Side-chain preferences of a minibinder against a prolyl-tRNA synthetase associated domain

The target, a prolyl-tRNA synthetase associated domain-containing protein from Gammaproteobacteria, had the sequence: MAHSDRPNPETVILENGDLAATAEQVIAAIEAQGMMHETQVHQPLYTVEEAKQVNYDKPGVHTKNLFLRNKKGRMFLLVVEQDQHINLKGLRDQLELTGGQLSFASTERLLTYLGVVPGSVSPLAVINDHSNKVQVYIEAALLEQEHIYLHPCRNTHTTRMRCDDLISLLDSWNHDVIRVDFR

The starting design, a 63-residue minibinder, had the sequence: MFKVLNYNLEQAEEYIKQFEVLKADKEDAPTYLVRDKDGNLYMIYYNPFASQVIVEDYDESDQ

This is the structural model for those sequences.
Amino acid sequence: MAHSDRPNPETVILENGDLAATAEQVIAAIEAQGMMHETQVHQPLYTVEEAKQVNYDKPGVHTKNLFLRNKKGRMFLLVVEQDQHINLKGLRDQLELTGGQLSFASTERLLTYLGVVPGSVSPLAVINDHSNKVQVYIEAALLEQEHIYLHPCRNTHTTRMRCDDLISLLDSWNHDVIRVDFR
Amino acid sequence: MFKVLNYNLEQAEEYIKQFEVLKADKEDAPTYLVRDKDGNLYMIYYNPFASQVIVEDYDESDQ
């Protein structure tokens, strides 16, 4: 796949015609709710292996994100521990999902509903999902930790924040998180 | 069986040729239902965000 054809995240247009949120706008939203965060700026990260090479000085969980859809067009964002392996059949069964076979969503859906390019996916991207079309699922084991590392819509930034604050923030954006145990 | 293979789309399409393709859904990222030479069924997913092929057992009772 050609990375050179990736859209410029600064020009992505959402389903409703708005420009996608910038990292600064996501951070401002966190701060506006009185939530603590620490955000690092770094080189663009495209893979889990690259992300592991960044030095972080404080504890927190690291994640990866799967953006999925079913045959009926419902979309799901699954947030799991960085090294977790996910079986899609098992996921569908465990979550009792209806609407047919799961697949990975297209890049067009990613841009349209979450306003991010590949490599920048995180649950914070639902700031862009104004129509609440994406259901967020988070691995329950991640939420046993106090802090989480995630991208604020740009893979040049990594934000550390409290897991409880993340849940509250997503709820304030009309995104009720479903917790999933993937043992 | 569960496999994750680091393939781009072209490599994924080459990998698929070893199977009898029973069904393909290419509306978004490609997903295939396939049969091997022994009659075993698999779902094969392409993850375009990580350039990966994911191979999983398929049981017809799974709908």

The site centered on the target's loop from Gln101 to Ser106, including the aromatic Phe104. Around it lay the target's strand residues Phe67 and Arg69, helical Arg109 and Leu110, and a stretch running from His85 to a helix bearing Leu88 and Lys89. All structures and effects described here were computed, and none was confirmed by experiment. Each variant was compared with the parent sequence, meaning the best design up to that point.

The swap A29N was predicted to be highly deleterious. In the parent sequence, the binder's loop residue Ala29 rested against the target's Phe104, whereas the variant could not be placed on the target with confidence. A larger, polar amide may fit poorly where a methyl group met the ring.

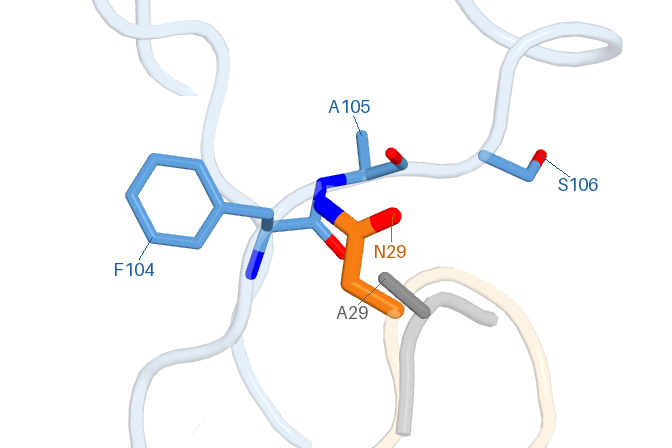
The A29N variant laid onto its parent's pose near the target's Phe104, Ala105 and Ser106, with the old side chain gray, the new one orange and target residues blue. Each close-up shows one of several predicted models, with close polar atoms joined by dashes; the text counts only contacts that most of the models share.

N47M was predicted to weaken binding. Asn47, on the binder's fourth strand, also lay against the target's Phe104. Methionine might seem a natural partner for an aromatic ring, but it yielded no reliable pose, perhaps because it was too long or too nonpolar for this position.

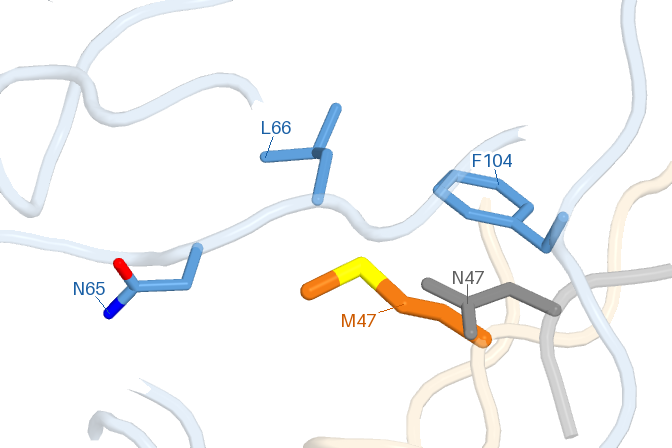
N47M beside the target's Asn65, Leu66 and Phe104.

F49N was predicted to strengthen binding greatly, and it became the parent sequence. The binder's loop residue Phe49 had packed against the target's Phe67, Ala105, Ser106, Leu110 and Pro118, while asparagine only grazed Leu110, Pro118 and Gly119. The binder's Pro48 shifted from the target's Phe104 to Ser106, and its Met43 lost contact with the target's Gln101. Lost packing does not explain a gain, though the bulky ring may have kept the loop from seating well.

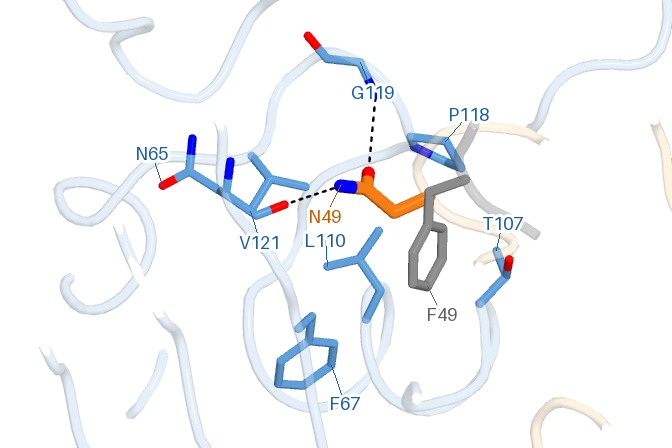
F49N among target residues including Phe67, Thr107, Leu110, Pro118 and Gly119.

S51A was predicted to be neutral and was not retained. Neither serine nor alanine at this position on the binder's fifth strand made lasting contact with the target, so the hydroxyl appeared to matter little.

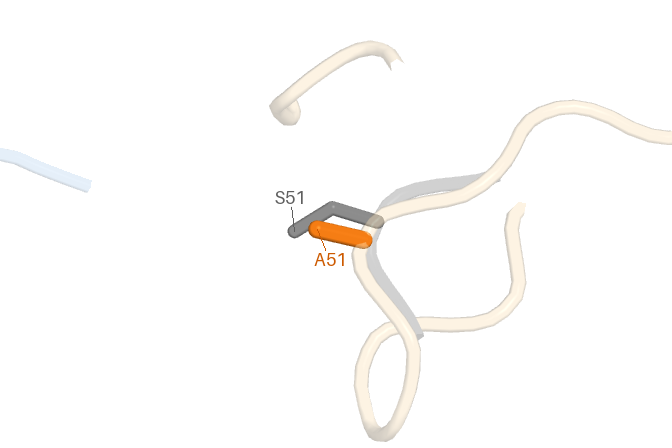
S51A, with no target residue near enough to be drawn.

The double swap D28K/I54R was predicted to be very harmful. The binder's loop residue Asp28 had formed salt bridges with the target's Arg69 and Arg109 and hydrogen bonds with Ser106, while Ile54, on the binder's fifth strand, had packed against the target's Phe104. The variant had no dependable pose. Lysine would probably be repelled by the arginines, and arginine at 54 would put a charge into a nonpolar contact, but the two effects could not be separated.

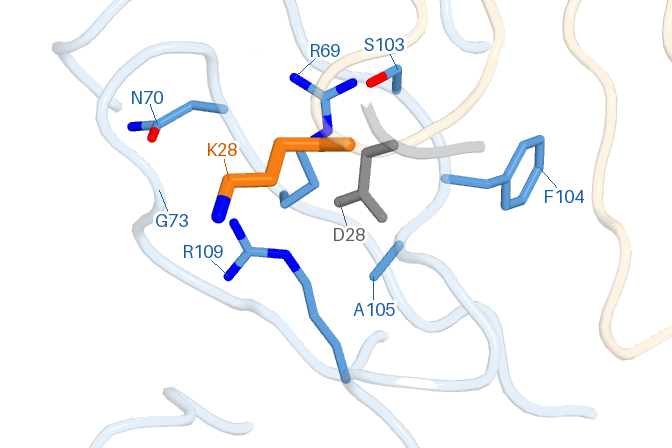
D28K, with the variant laid onto its parent's pose, near target residues including Arg69, Phe104 and Arg109.

F2D/Y45F was predicted to be beneficial, and both swaps were carried forward. Near the binder's N terminus, Phe2 had been lying against the target's Ile86 and Asn87. Aspartate instead hydrogen-bonded to the target's Asn87 and His85, packing against the latter. On the binder's fourth strand, Phe45 preserved the tyrosine's contacts with the target's Leu88, Ser103 and Phe104, and traded a hydrogen bond to Gln101 for packing. The binder's Met43 also regained contact with that glutamine. The gain could have come from a better polar match at 2, a more hydrophobic ring at 45, or both.

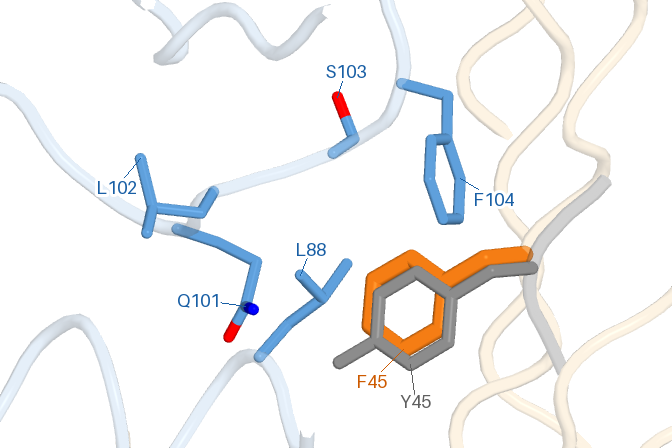
Y45F beside the target's Leu88 and its residues from Gln101 to Phe104.

E56H was predicted to be deleterious. Glu56, on the binder's fifth strand, had packed against the target's Asn87 and Leu88 and hydrogen-bonded to the backbone of Leu88 and Lys89. Histidine touched all of these residues but made neither bond, and the binder's Asp2 lost its bond to the target's Asn87. New contacts from the binder's Thr31, Ile54 and Asp57 did not compensate. Backbone NH groups at the start of a helix often favor a carboxylate, which may be why glutamate suited this spot.

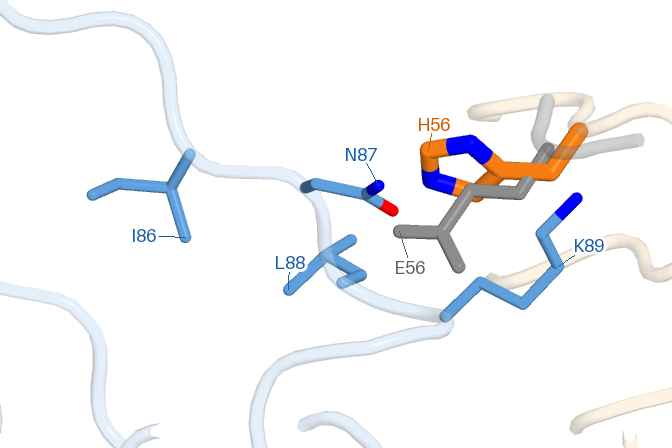
E56H facing the target's Ile86, Asn87, Leu88 and Lys89.

Weaker binding was predicted for V4N/E56N. Val4, on the binder's first strand, had no persistent target contact, and its replacement only brushed the target's His85. The binder's Asn56 still hydrogen-bonded to the backbone of the target's Leu88 and Lys89, but packed against Lys89 in place of Asn87 and Leu88. A shorter, uncharged group may have held this site less well, although V4N could have contributed.

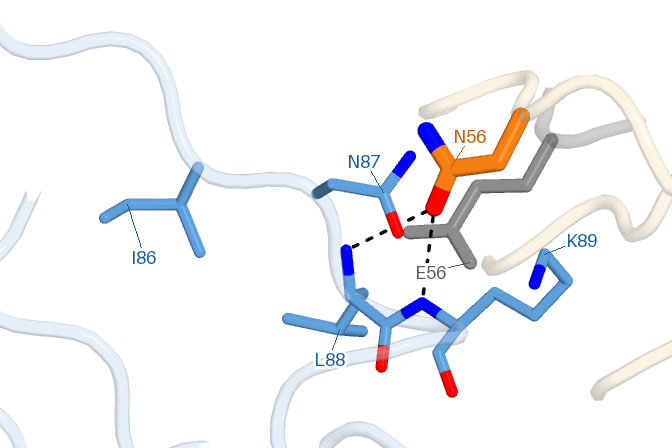
E56N next to the target's residues from Ile86 to Lys89.

N47D was predicted to be harmless, with no real gain, and the parent sequence stood. Aspartate, nearly identical to asparagine in size and shape, maintained the contact with the target's Phe104. In the current parent, the binder's Asn49 had come to hydrogen-bond with the target's Thr107 and the backbone of Ala105. In the variant it switched to the backbone of the target's Asn65 and Gly119, apparently at no net cost.

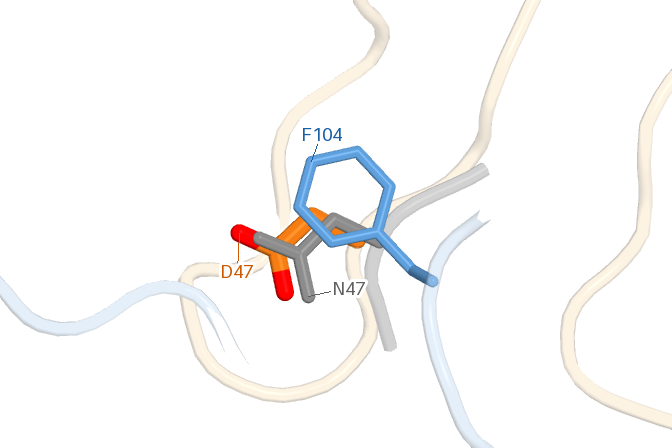
N47D against the target's Phe104.

N47Q was predicted to weaken binding sharply. Glutamine still met the target's Phe104, and the binder's Asn49 changed partners much as it had with N47D, so that switch alone was an unlikely cause. The binder's Phe45 also lost contact with the target's Gln101. The extra methylene may have disturbed a close fit, since being polar was evidently not enough.

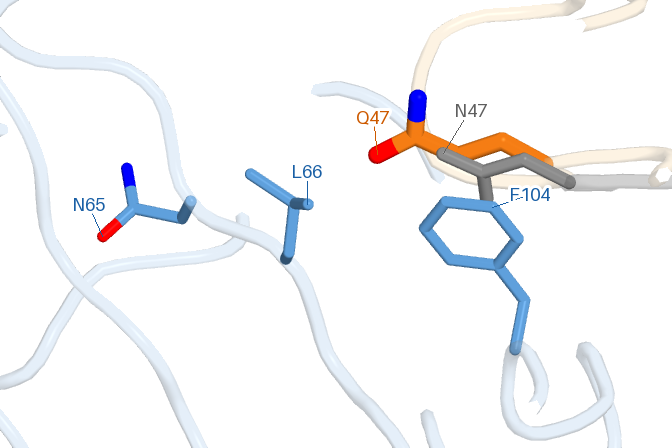
N47Q near the target's Asn65, Leu66 and Phe104.

For N47L, the predicted effect was strongly deleterious. No trustworthy pose emerged to show what became of the binder's contact with the target's Phe104. Leucine branches at the same carbon as asparagine but cannot hydrogen-bond through its side chain, suggesting that polarity mattered as well as length.

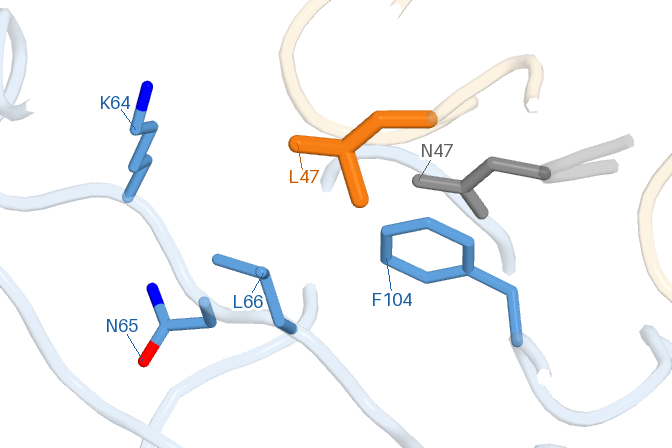
N47L with the target's Lys64, Asn65, Leu66 and Phe104.

N49L/E56Q was predicted to be harmful. The binder's Leu49 packed against the target's Thr107, Leu110 and Pro118 but gave up the hydrogen bonds to Ala105 and Thr107. Its Gln56 bonded to the backbone of the target's Ile86, Leu88 and Lys89, yet lacked the negative charge and no longer packed against Asn87. The binder's Asp2 and Pro48 also lost their respective links to the target's Asn87 and Ser106. Either swap could have been responsible.

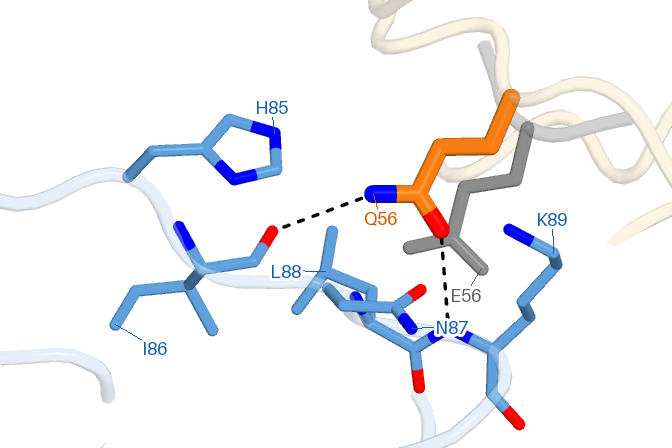
E56Q alongside the target's residues from His85 to Lys89.

A large loss of binding strength was predicted for I54F/E56F. The binder's Phe54 kept the contact with the target's Phe104 and also reached Leu66. Its Phe56 lay against the target's Leu88 without the backbone hydrogen bonds, and its Asp2 and Phe45 lost links to the target's Asn87 and Gln101, respectively. Removing the carboxylate at 56 was a plausible cause, but the effect of I54F alone remained unknown.

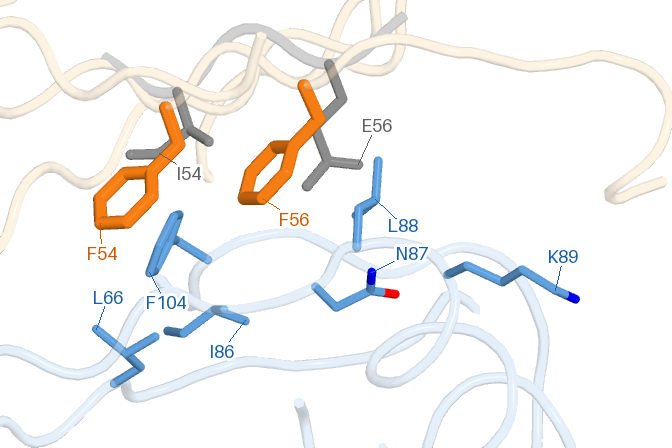
E56F and I54F among target residues including Leu66, Leu88, Lys89 and Phe104.

N49Y was predicted to be markedly deleterious. Tyrosine packed against the target's Phe67, Phe104, Leu110 and Pro118 and kept a hydrogen bond to the Ala105 backbone, but lost the one to Thr107. The binder's Pro48 moved from the target's Ser106 back to Phe104, its partner when position 49 held phenylalanine. Both aromatic residues thus made broad contact yet fared much worse than asparagine, consistent with a ring displacing the loop.

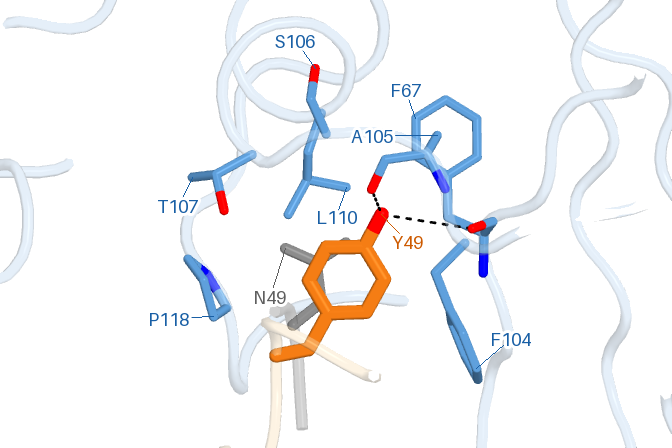
N49Y among target residues including Phe67, Phe104, Ala105, Thr107, Leu110 and Pro118.

N47I was predicted to weaken binding severely. Where the binder's asparagine had sat against the target's Phe104, isoleucine left the whole pose uncertain. Although branched hydrophobic residues generally suit strands, this result again suggested a need for a short polar side chain.

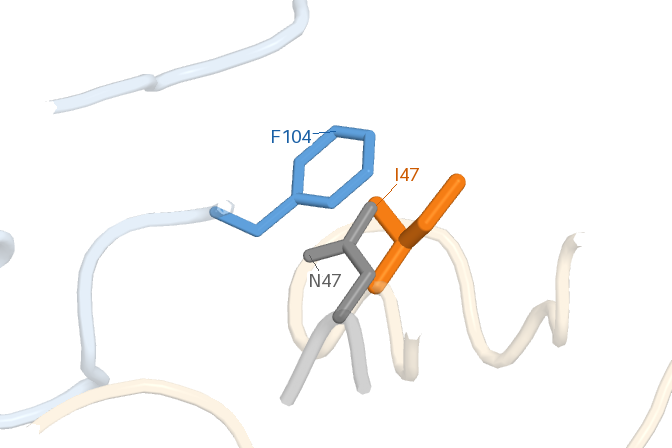
N47I beside the target's Phe104.

K23M/N47L was predicted to be highly harmful. Lys23, on the binder's second strand, had been close to the target's Lys71, so methionine could in principle have relieved a repulsion. However, the variant could not be modelled confidently on the target. Because N47L had done the same by itself, little could be concluded about K23M.

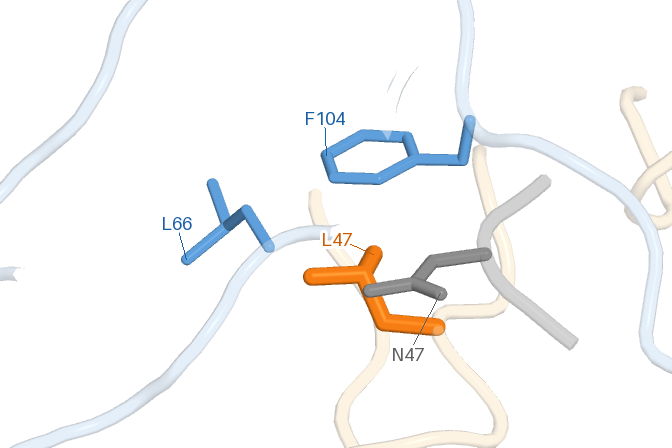
N47L near the target's Leu66 and Phe104.

E56K was predicted to be strongly deleterious. Lysine touched the target's Leu88 and Lys89 but made none of glutamate's backbone hydrogen bonds, and the binder's Asp2 lost its hold on the target's His85 and Asn87. A positive charge near the helix's NH groups and Lys89 was probably unfavorable, and the disruption appeared to spread to the binder's N terminus.

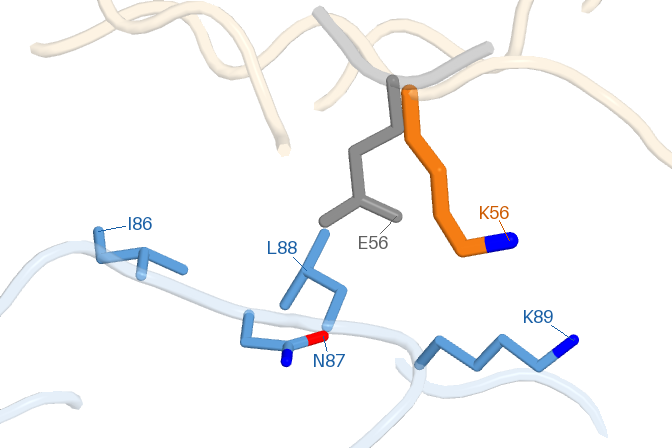
E56K opposite the target's Ile86, Asn87, Leu88 and Lys89.

I54Y was predicted to be helpful and was adopted. The binder's isoleucine had packed only against the target's Phe104, whereas tyrosine spanned both Phe104 and Leu88. The binder's Met43 gained contact with the target's Lys89, and its Lys23 was no longer close to the target's Lys71. The larger ring probably covered the nonpolar surface more fully, and no hydrogen bond from its hydroxyl to the target was seen.

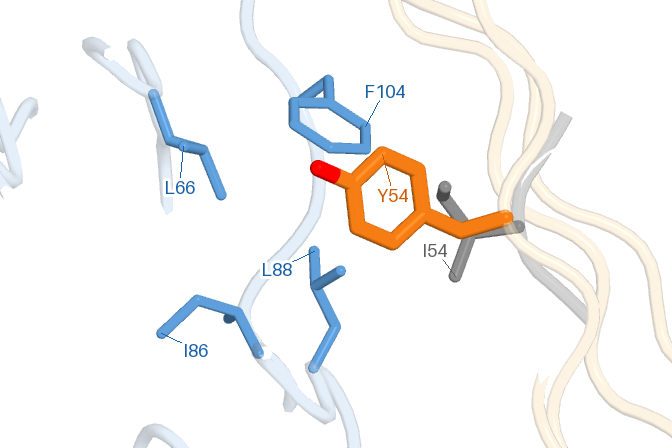
I54Y with the target's Leu66, Ile86, Leu88 and Phe104.

The best design overall combined F2D/Y45F/F49N/I54Y. It had a confidently modelled interface and was predicted to bind much more strongly than the starting design.

Its sequence was: MDKVLNYNLEQAEEYIKQFEVLKADKEDAPTYLVRDKDGNLYMIFYNPNASQVYVEDYDESDQ

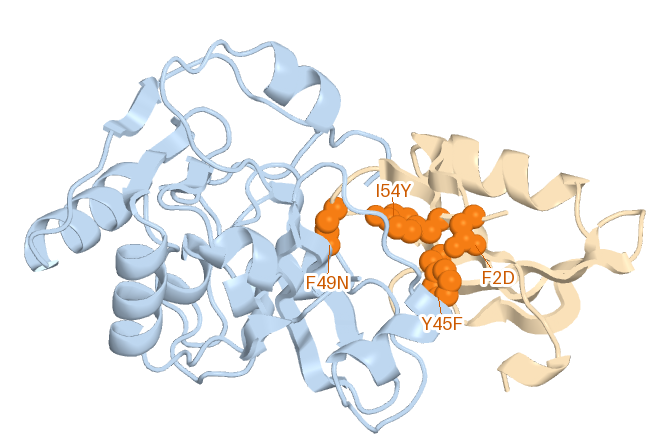
The whole final complex, with the target pale blue, the binder pale orange and the side chains that differ from the start shown as orange spheres.

Taken together, the predictions favored a hydrophobic center flanked by acidic and polar anchors. The binder's Phe45 and Tyr54 covered the target's Leu88 and Phe104, with a small Ala29 and a short, polar Asn47 or Asp47 against the same Phe104 ring. On one flank, the binder's Asp25 and Asp28 paired with the target's Arg69, Lys71 and Arg109, although neither was tested alone. On the other, the binder's Glu56 engaged the backbone of the target's Leu88 and Lys89, and its Asp2, introduced together with Phe45, bonded to the target's His85 and Asn87. Binder position 49 was best served by asparagine, which could hydrogen-bond to the target's Ala105 and Thr107.

The predictions argued against asparagine at binder position 29, longer or hydrophobic residues at 47, aromatic rings at 49, and positive charges introduced together at 28 and 54. Every variant that replaced the binder's Glu56 also fared worse, so that carboxylate appeared worth preserving.